Side-chain changes in a minibinder against a DUF4913 protein

The target was a DUF4913 domain-containing protein from Actinomycetes.

Target sequence: MTNQLAHFEPFPEPPALILEYIAARSAEDSVVDGPAPWDLGALSPELIQPMPAWLDSVCRWLNRTYAWQPQDVIPPCWTKHEGLGYEIAALAFARTDAFADAGSVVIWHEQYDRFVARMNRVLGKAGDECRVGRHEDRPARFQLAAWPAQAPGGDEEPLLTERVEETAG

Starting minibinder sequence: SEEALQKDLRRLSYIKRKILKPFYAKRRNTQQSLAAARGAGNAHEADGYEPKLARAEGNVEENETYFAEREAQIRAKYAQ

Backbone model:
């Protein structure tokens, strides 16, 4: 009797460093009080270092497994779109945990579907170029331009339209 | 101190067992599935399990290597 499901590709496992961090945070006698691993902007350099390669493998797995239409394809430049990076990290860690039971698995697929819709809103027409490897920069200009400066130094916009000092990667 | 060293080593050993247990199980289950497919003469099914076994073996090796390096790091920390 042939197992017709034997060809299904497994989800990429997180790096061992990240697995150790997760286990250390959840231990009953935990002394680790660091950020959640999906909170990319809060991670130490040591923790963030292996994440791009793993999350890139997750993106490729998602594309091979679920992307039926061209607009479903996650672009290779996802690291240059901060919103996508956070969402992809959240999906990857949620996938690891959600497959503990069937209800969580169904919810995870709904979350993935909603992510694809949000990705297309973020990328817009530039998405076609990003998907073929020609990154087109789309900073969150409207949010920065619409809000008055709040910095103690006066008239500067701490979340500048360019976002060049702290968050420019 | 020797007490701090042993505490860190016990903690690492606990974490290592917790992480490696599912990798060992996946390797064992994949080995059994491949053996069953070969015993049944089902080449198509066996071809599906061969790359899965290689991946499961690689995952075990990567994690074992990582935790061996972590133990060495802990021991080096307390040797200084």
């Amino acid at each position: 009797m042939t197992n017709q499901l034997a060809h299904f590709e497994p989800f990429p496992e997180p790096p061992a460093l990240i697995l150790e961090y997760i286990a250390a945070r959840s231990a009953e006698d935990s002394v680790v009080d660091g950020p959640a691993p999906w909170d990319l902007g809060a991670l130490s350099p040591e923790l963030i270092q292996p994440m791009p390669a793993w999350l890139d493998s997750v993106c490729r797995w998602l594309n091979r497994t679920y992307a039926w239409q061209p607009q479903d394809v996650i672009p290779p430049c996802w690291t240059k779109h901060e919103g996508l990076g956070y969402e992809i990290a959240a999906l990857a860690f949620a996938r690891t945990d959600a497959f503990a039971d069937a209800g969580s698995v169904v919810i995870w697929h709904e979350q993935y579907d909603r992510f694809v819709a949000r990705m297309n809103r973020v990328l817009g027409k530039a998405g076609d170029e990003c998907r073929v490897g020609r990154h087109e920069d789309r900073p969150a200009r409207f949010q920065l331009a619409a809000w008055p400066a709040q910095a103690p130094g006066g008239d500067e916009e701490p979340l500048l339209t360019e976002r060049v000092e702290e968050t420019a990667g | 101190s020797e007490e701090a060293l042993q505490k860190d080593l016990r903690r690492l050993s606990y974490i290592k067992r917790k992480i490696l247990k599912p990798f060992y199980a996946k390797r064992r289950n994949t080995q059994q599935s491949l053996a069953a497919a070969r015993g049944a003469g089902n080449a198509h099914e066996a071809d599906g399990y061969e790359p899965k076994l290689a991946r499961a073996e690689g995952n075990v090796e990567e994690n074992e290597t990582y935790f061996a390096e972590r133990e060495a790091q802990i021991r080096a920390k307390y040797a200084q």

All structures and binding outcomes described here were computed rather than measured.

The first candidate carried Y66H, in the binder's second helix. With the starting design as the reference, this change lowered predicted affinity. Histidine is a smaller, more polar ring than tyrosine, but neither design could be placed reliably on the target, so no contacts explained the drop.

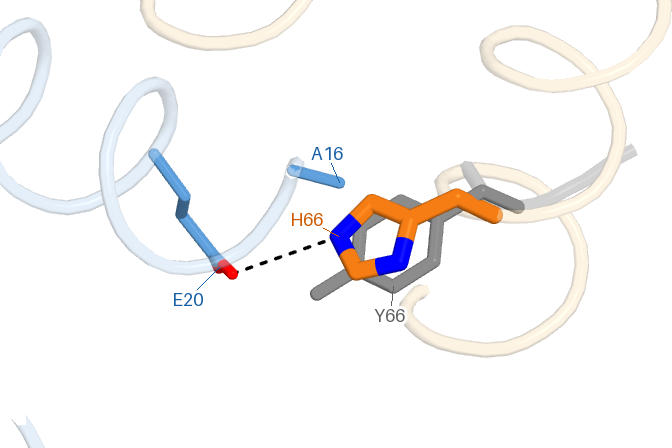
Y66H near target Ala16 and Glu20, with the old binder laid onto the new pose, the old side chain in gray, the new one in orange and target residues in blue. Only one of the repeated predictions is pictured each time, with dashes for its possible hydrogen bonds; the text follows the consensus of the predictions, so the two can differ.

Next came N42F, in a binder loop, and the predicted verdict was a loss. A small polar amide became a large hydrophobic ring, while the binder's position stayed uncertain.

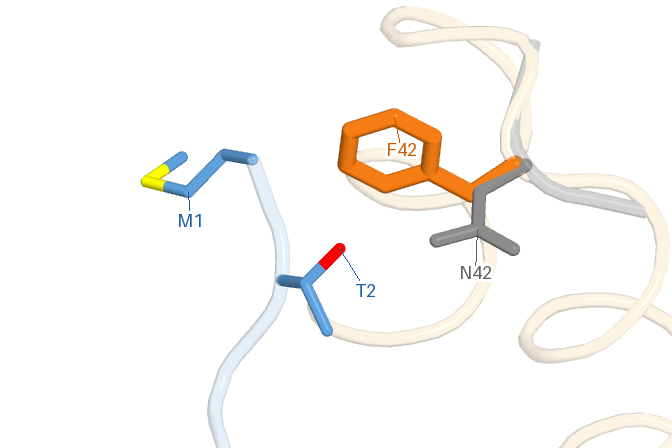
N42F near target Met1 and Thr2, with the old binder overlaid on the new pose.

In the candidate combining R11I and L12H in the first helix with R55T in the second, modelled binding was weaker than in the reference. It shed two positive charges and a leucine, but with no dependable pose, the loss could not be traced to any one change.

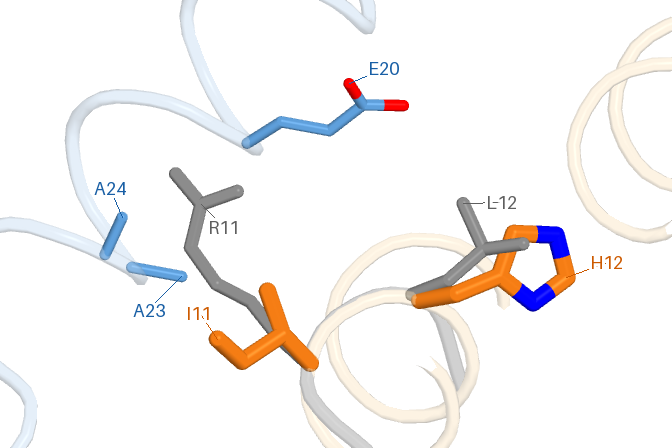
R11I and L12H near target Glu20, Ala23 and Ala24, with the old binder overlaid on the new pose.

G48S, R55H and Y66F, all on the binder's second helix, sent predicted binding down. Position 48 gained a hydroxyl, position 66 lost one, and a long arginine became a compact ring. Again, the model gave no trustworthy interface to inspect.

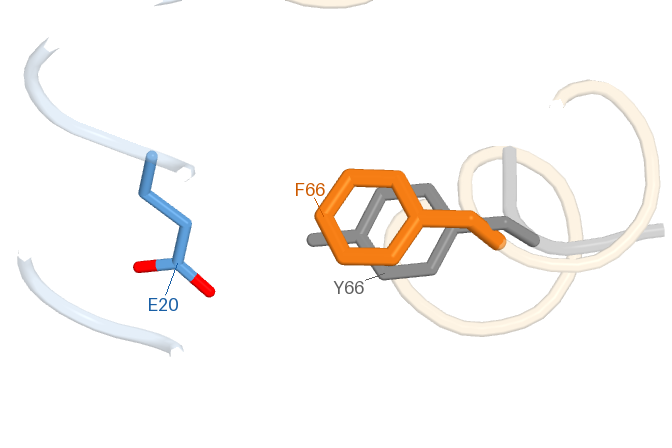
Y66F near target Glu20, with the old binder overlaid on the new pose.

With I15E, predicted binding came out weaker than for the reference. Putting a charge on the first helix may have removed useful hydrophobic surface, though neither pose was certain enough to confirm that.

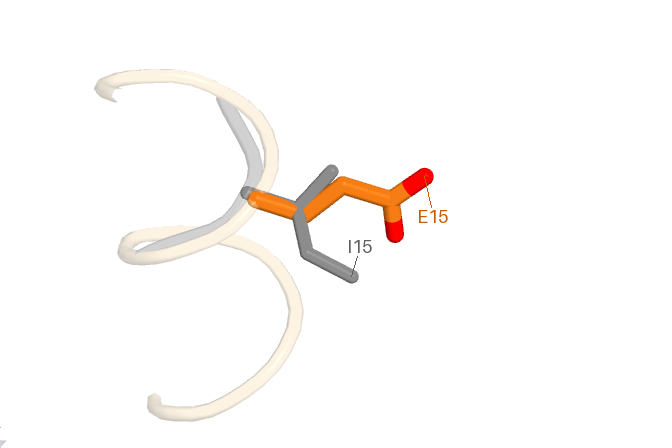
I15E, with the old binder overlaid on the new pose and no target residue close enough to draw.

Together, R11V and L12N in the first helix and Y66W in the second lowered predicted affinity. This candidate, with its bulkier ring at position 66, also lacked a well-defined place on the target. The starting design remained the reference.

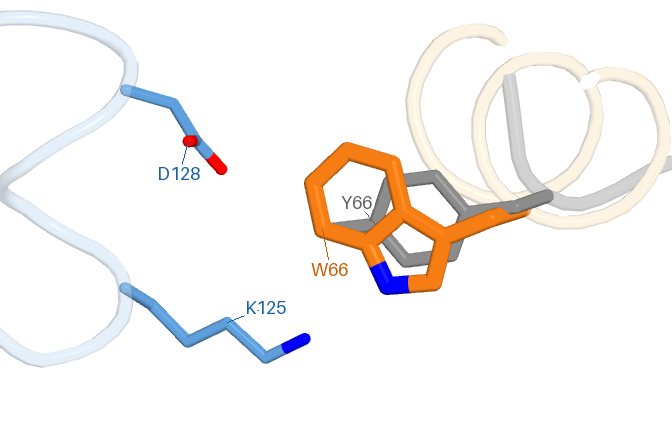
Y66W near target Lys125 and Asp128, with the old binder overlaid on the new pose.

K52L, N63V and Y66H were then combined on the second helix, and the predicted verdict was a large gain. Where the reference had no settled position, this candidate had a definite interface. Binder Leu52 rested against target His7, and binder Val63 against target Ala16. Binder His66 lay over target Ala16 and Leu17 and formed a hydrogen bond to target Glu20.

Valine plausibly suited the alanine's methyl group, while histidine offered both a flat face and a hydrogen-bonding edge. Y66H had lost on its own, however, and this candidate could not apportion the credit. All three changes went into the new reference.

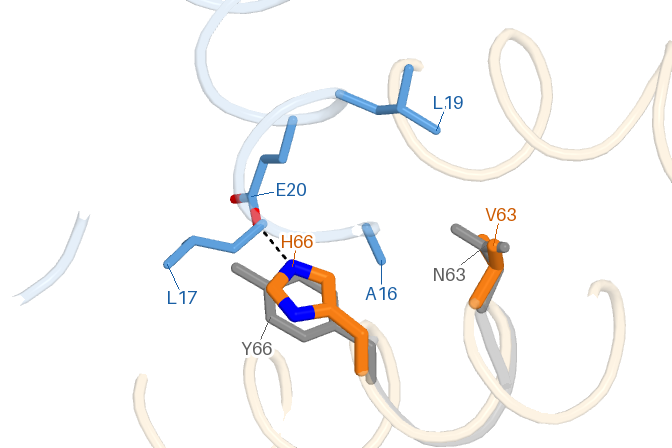
Y66H and N63V with target Ala16, Leu17, Leu19 and Glu20.

In the V63N candidate, modelled binding was far weaker than in the reference. Valine had been touching target Ala16, and with asparagine restored, the whole pose became uncertain. This isolated Val63 as important, probably because a polar amide is costly to bury against a side chain that cannot hydrogen-bond to it. Valine stayed.

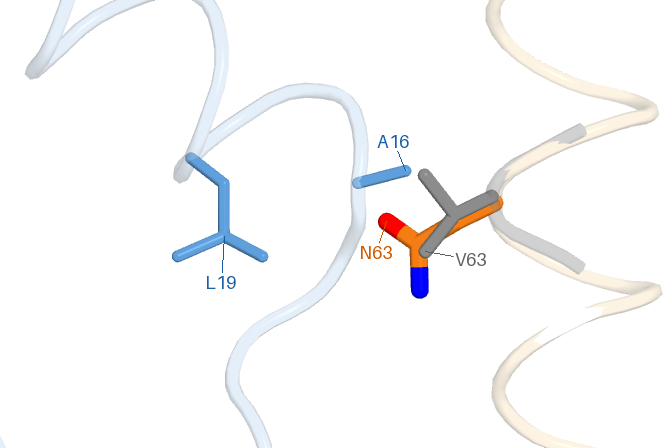
V63N near target Ala16 and Leu19, with the candidate overlaid on the earlier design's pose.

L52K on the binder sent predicted binding up. Leucine had leaned on target His7, whereas lysine lay against target Pro10 and hydrogen-bonded to the target backbone at Leu5, Ala6 and Phe8. A flexible side chain ending in an amino group seemed well matched to this loop's carbonyl oxygens. Elsewhere, binder Lys26 gained a salt bridge to target Glu13, and binder His44 gained hydrogen bonds to target Gln4 and His7, so the benefit may have been spread out. This became the reference.

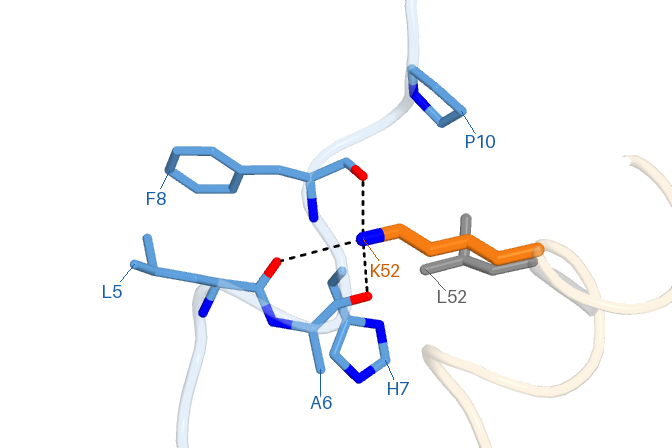
L52K with target Leu5, Ala6, His7, Phe8 and Pro10.

For D47T, in the second helix, the predicted verdict was neutral. Aspartate and threonine each only grazed target His7, suggesting that the negative charge mattered little here. The reference kept Asp47.

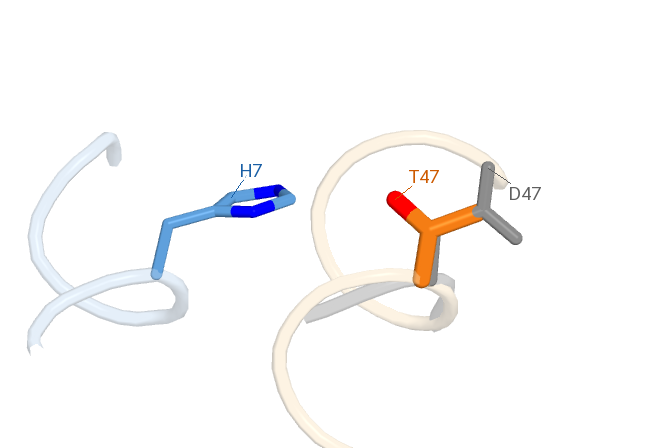
D47T with target His7.

With E45D, also in the second helix, predicted binding came out stronger than for the reference. Glutamate had touched target Asn3 and hydrogen-bonded to its backbone. Aspartate kept those interactions and also nestled against target Thr2 and Ala6.

Nearby, binder Asn42 gained a hydrogen bond to the backbone of target Met1. Target His7 gained one to the backbone of binder Gly48, while losing a hydrogen bond and packing with binder His44. The same charge on a shorter side chain may have let the target's N-terminus settle closer. E45D was carried forward.

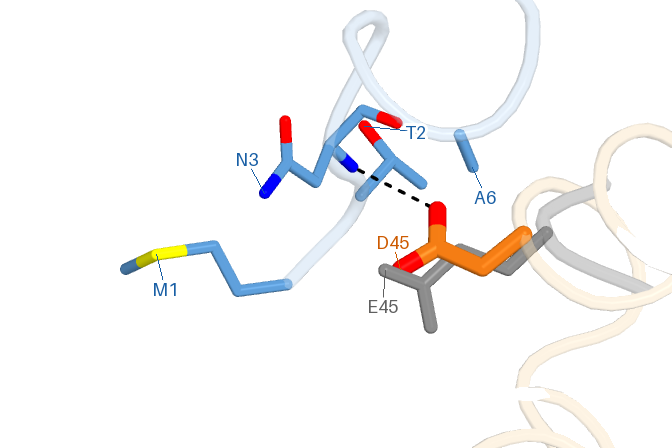
E45D with target Met1, Thr2, Asn3 and Ala6.

Tried again on this reference, V63N sharply lowered predicted affinity. Valine had sat snugly on target Ala16, which asparagine only brushed. Binder Ile19 also lost contact with target Glu20, and a new contact between binder Ile15 and target Ala23 evidently did not compensate. A large loss in two backgrounds strengthened the case for a nonpolar side chain here, and Val63 was retained.

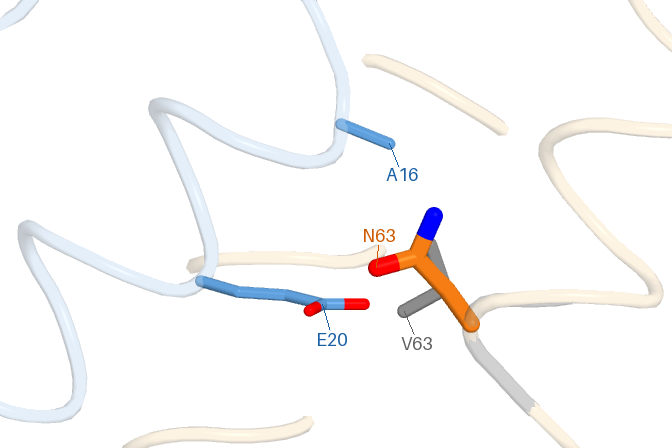
V63N near target Ala16 and Glu20, with the old binder overlaid on the new pose.

The next candidate combined Y14K and I19V in the first helix with K52N in the second, and the predicted verdict was a gain. Neither residue at binder position 14 made lasting contact with the target. Binder Ile19 had touched target Leu19 and Glu20, while the smaller valine reached only Leu19. Binder Asn52 kept a hydrogen bond to the backbone of target Phe8, but gave up lysine's other backbone bonds and its packing against target Phe8 and Pro10.

Binder Lys18 did gain a hydrogen bond to target Ser26. Even so, the contacts did not readily explain the improvement, and no single change could claim it. All three entered the reference.

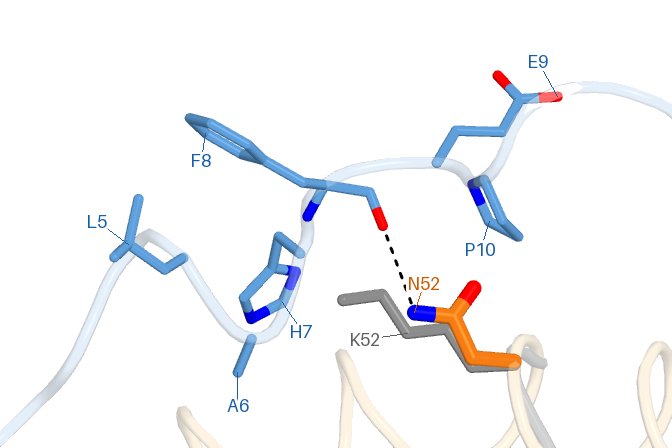
K52N with target Leu5, Ala6, His7, Phe8, Glu9 and Pro10.

In the N52K candidate, modelled binding was about as strong as in the reference. Where asparagine had bonded only to the backbone of target Phe8, lysine also reached that of Leu5 and Ala6 and lay against Phe8 and Pro10. The extra contacts brought no clear benefit, perhaps because holding a long, charged side chain in place has its own cost. This suggested that the previous gain owed more to Y14K, I19V or both than to K52N. Asn52 stayed.

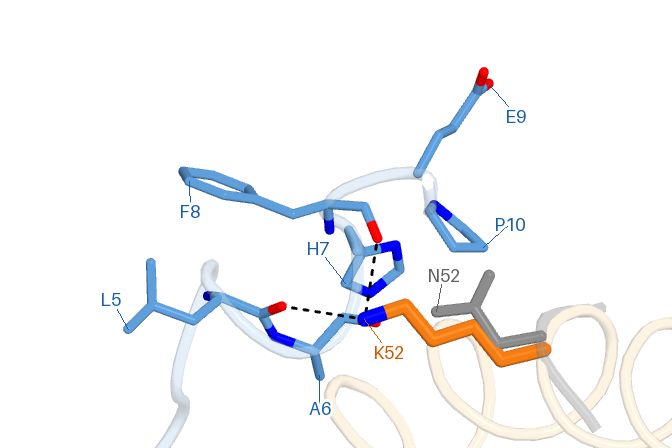
N52K with target Leu5, Ala6, His7, Phe8, Glu9 and Pro10.

D47E on the binder left predicted binding essentially flat. Despite its longer reach, glutamate only skimmed target His7, as aspartate and threonine had, which fitted a position at the rim of the interface. The change was not kept.

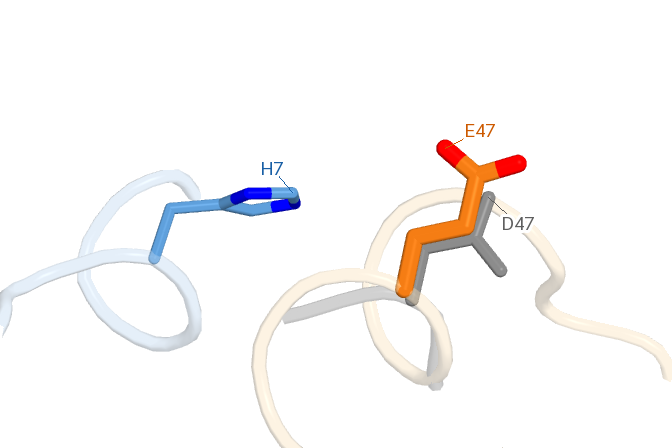
D47E with target His7.

The best design overall differed from the start by Y14K, I19V, E45D, K52N, N63V and Y66H. It was predicted to bind far better than the start, with a confidently modelled interface.

Its sequence was: SEEALQKDLRRLSKIKRKVLKPFYAKRRNTQQSLAAARGAGNAHDADGYEPNLARAEGNVEEVETHFAEREAQIRAKYAQ

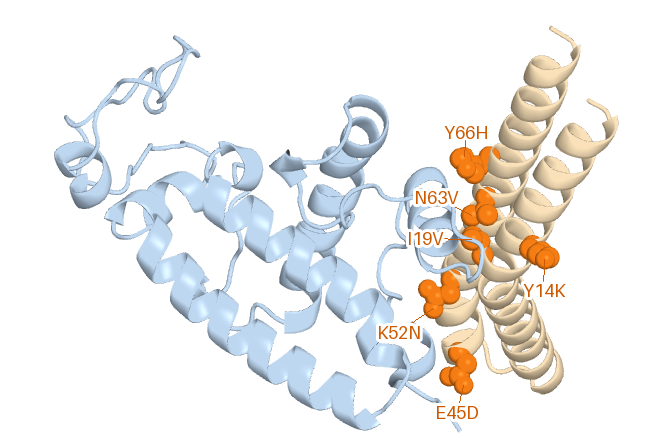
The whole final complex, with the target in pale blue, the binder in pale orange and side chains that differ from the start as orange spheres.

Against this target, the predictions favored a binder that engaged both the helix around Ala16 and the N-terminal stretch. At the helix, the clearest preference was for a compact hydrophobic side chain, valine, at binder position 63 facing target Ala16. Binder Ile15, Val19, Phe23 and Phe67 supplied further nonpolar packing. Target Glu13 paired with binder Lys26, and target Glu20 with binder Arg70 and His66, although the benefit of these pairings was never isolated.

Along the N-terminal stretch, the predictions favored side chains that could hydrogen-bond to the target backbone: aspartate over the longer glutamate at binder position 45, and lysine over leucine at 52, where asparagine did about as well as lysine. Binder position 47 tolerated aspartate, threonine and glutamate alike. The main thing to avoid was asparagine at binder position 63. Glutamate at 15 and phenylalanine at 42 were also disfavored, though both were tried only in a binder whose pose was uncertain.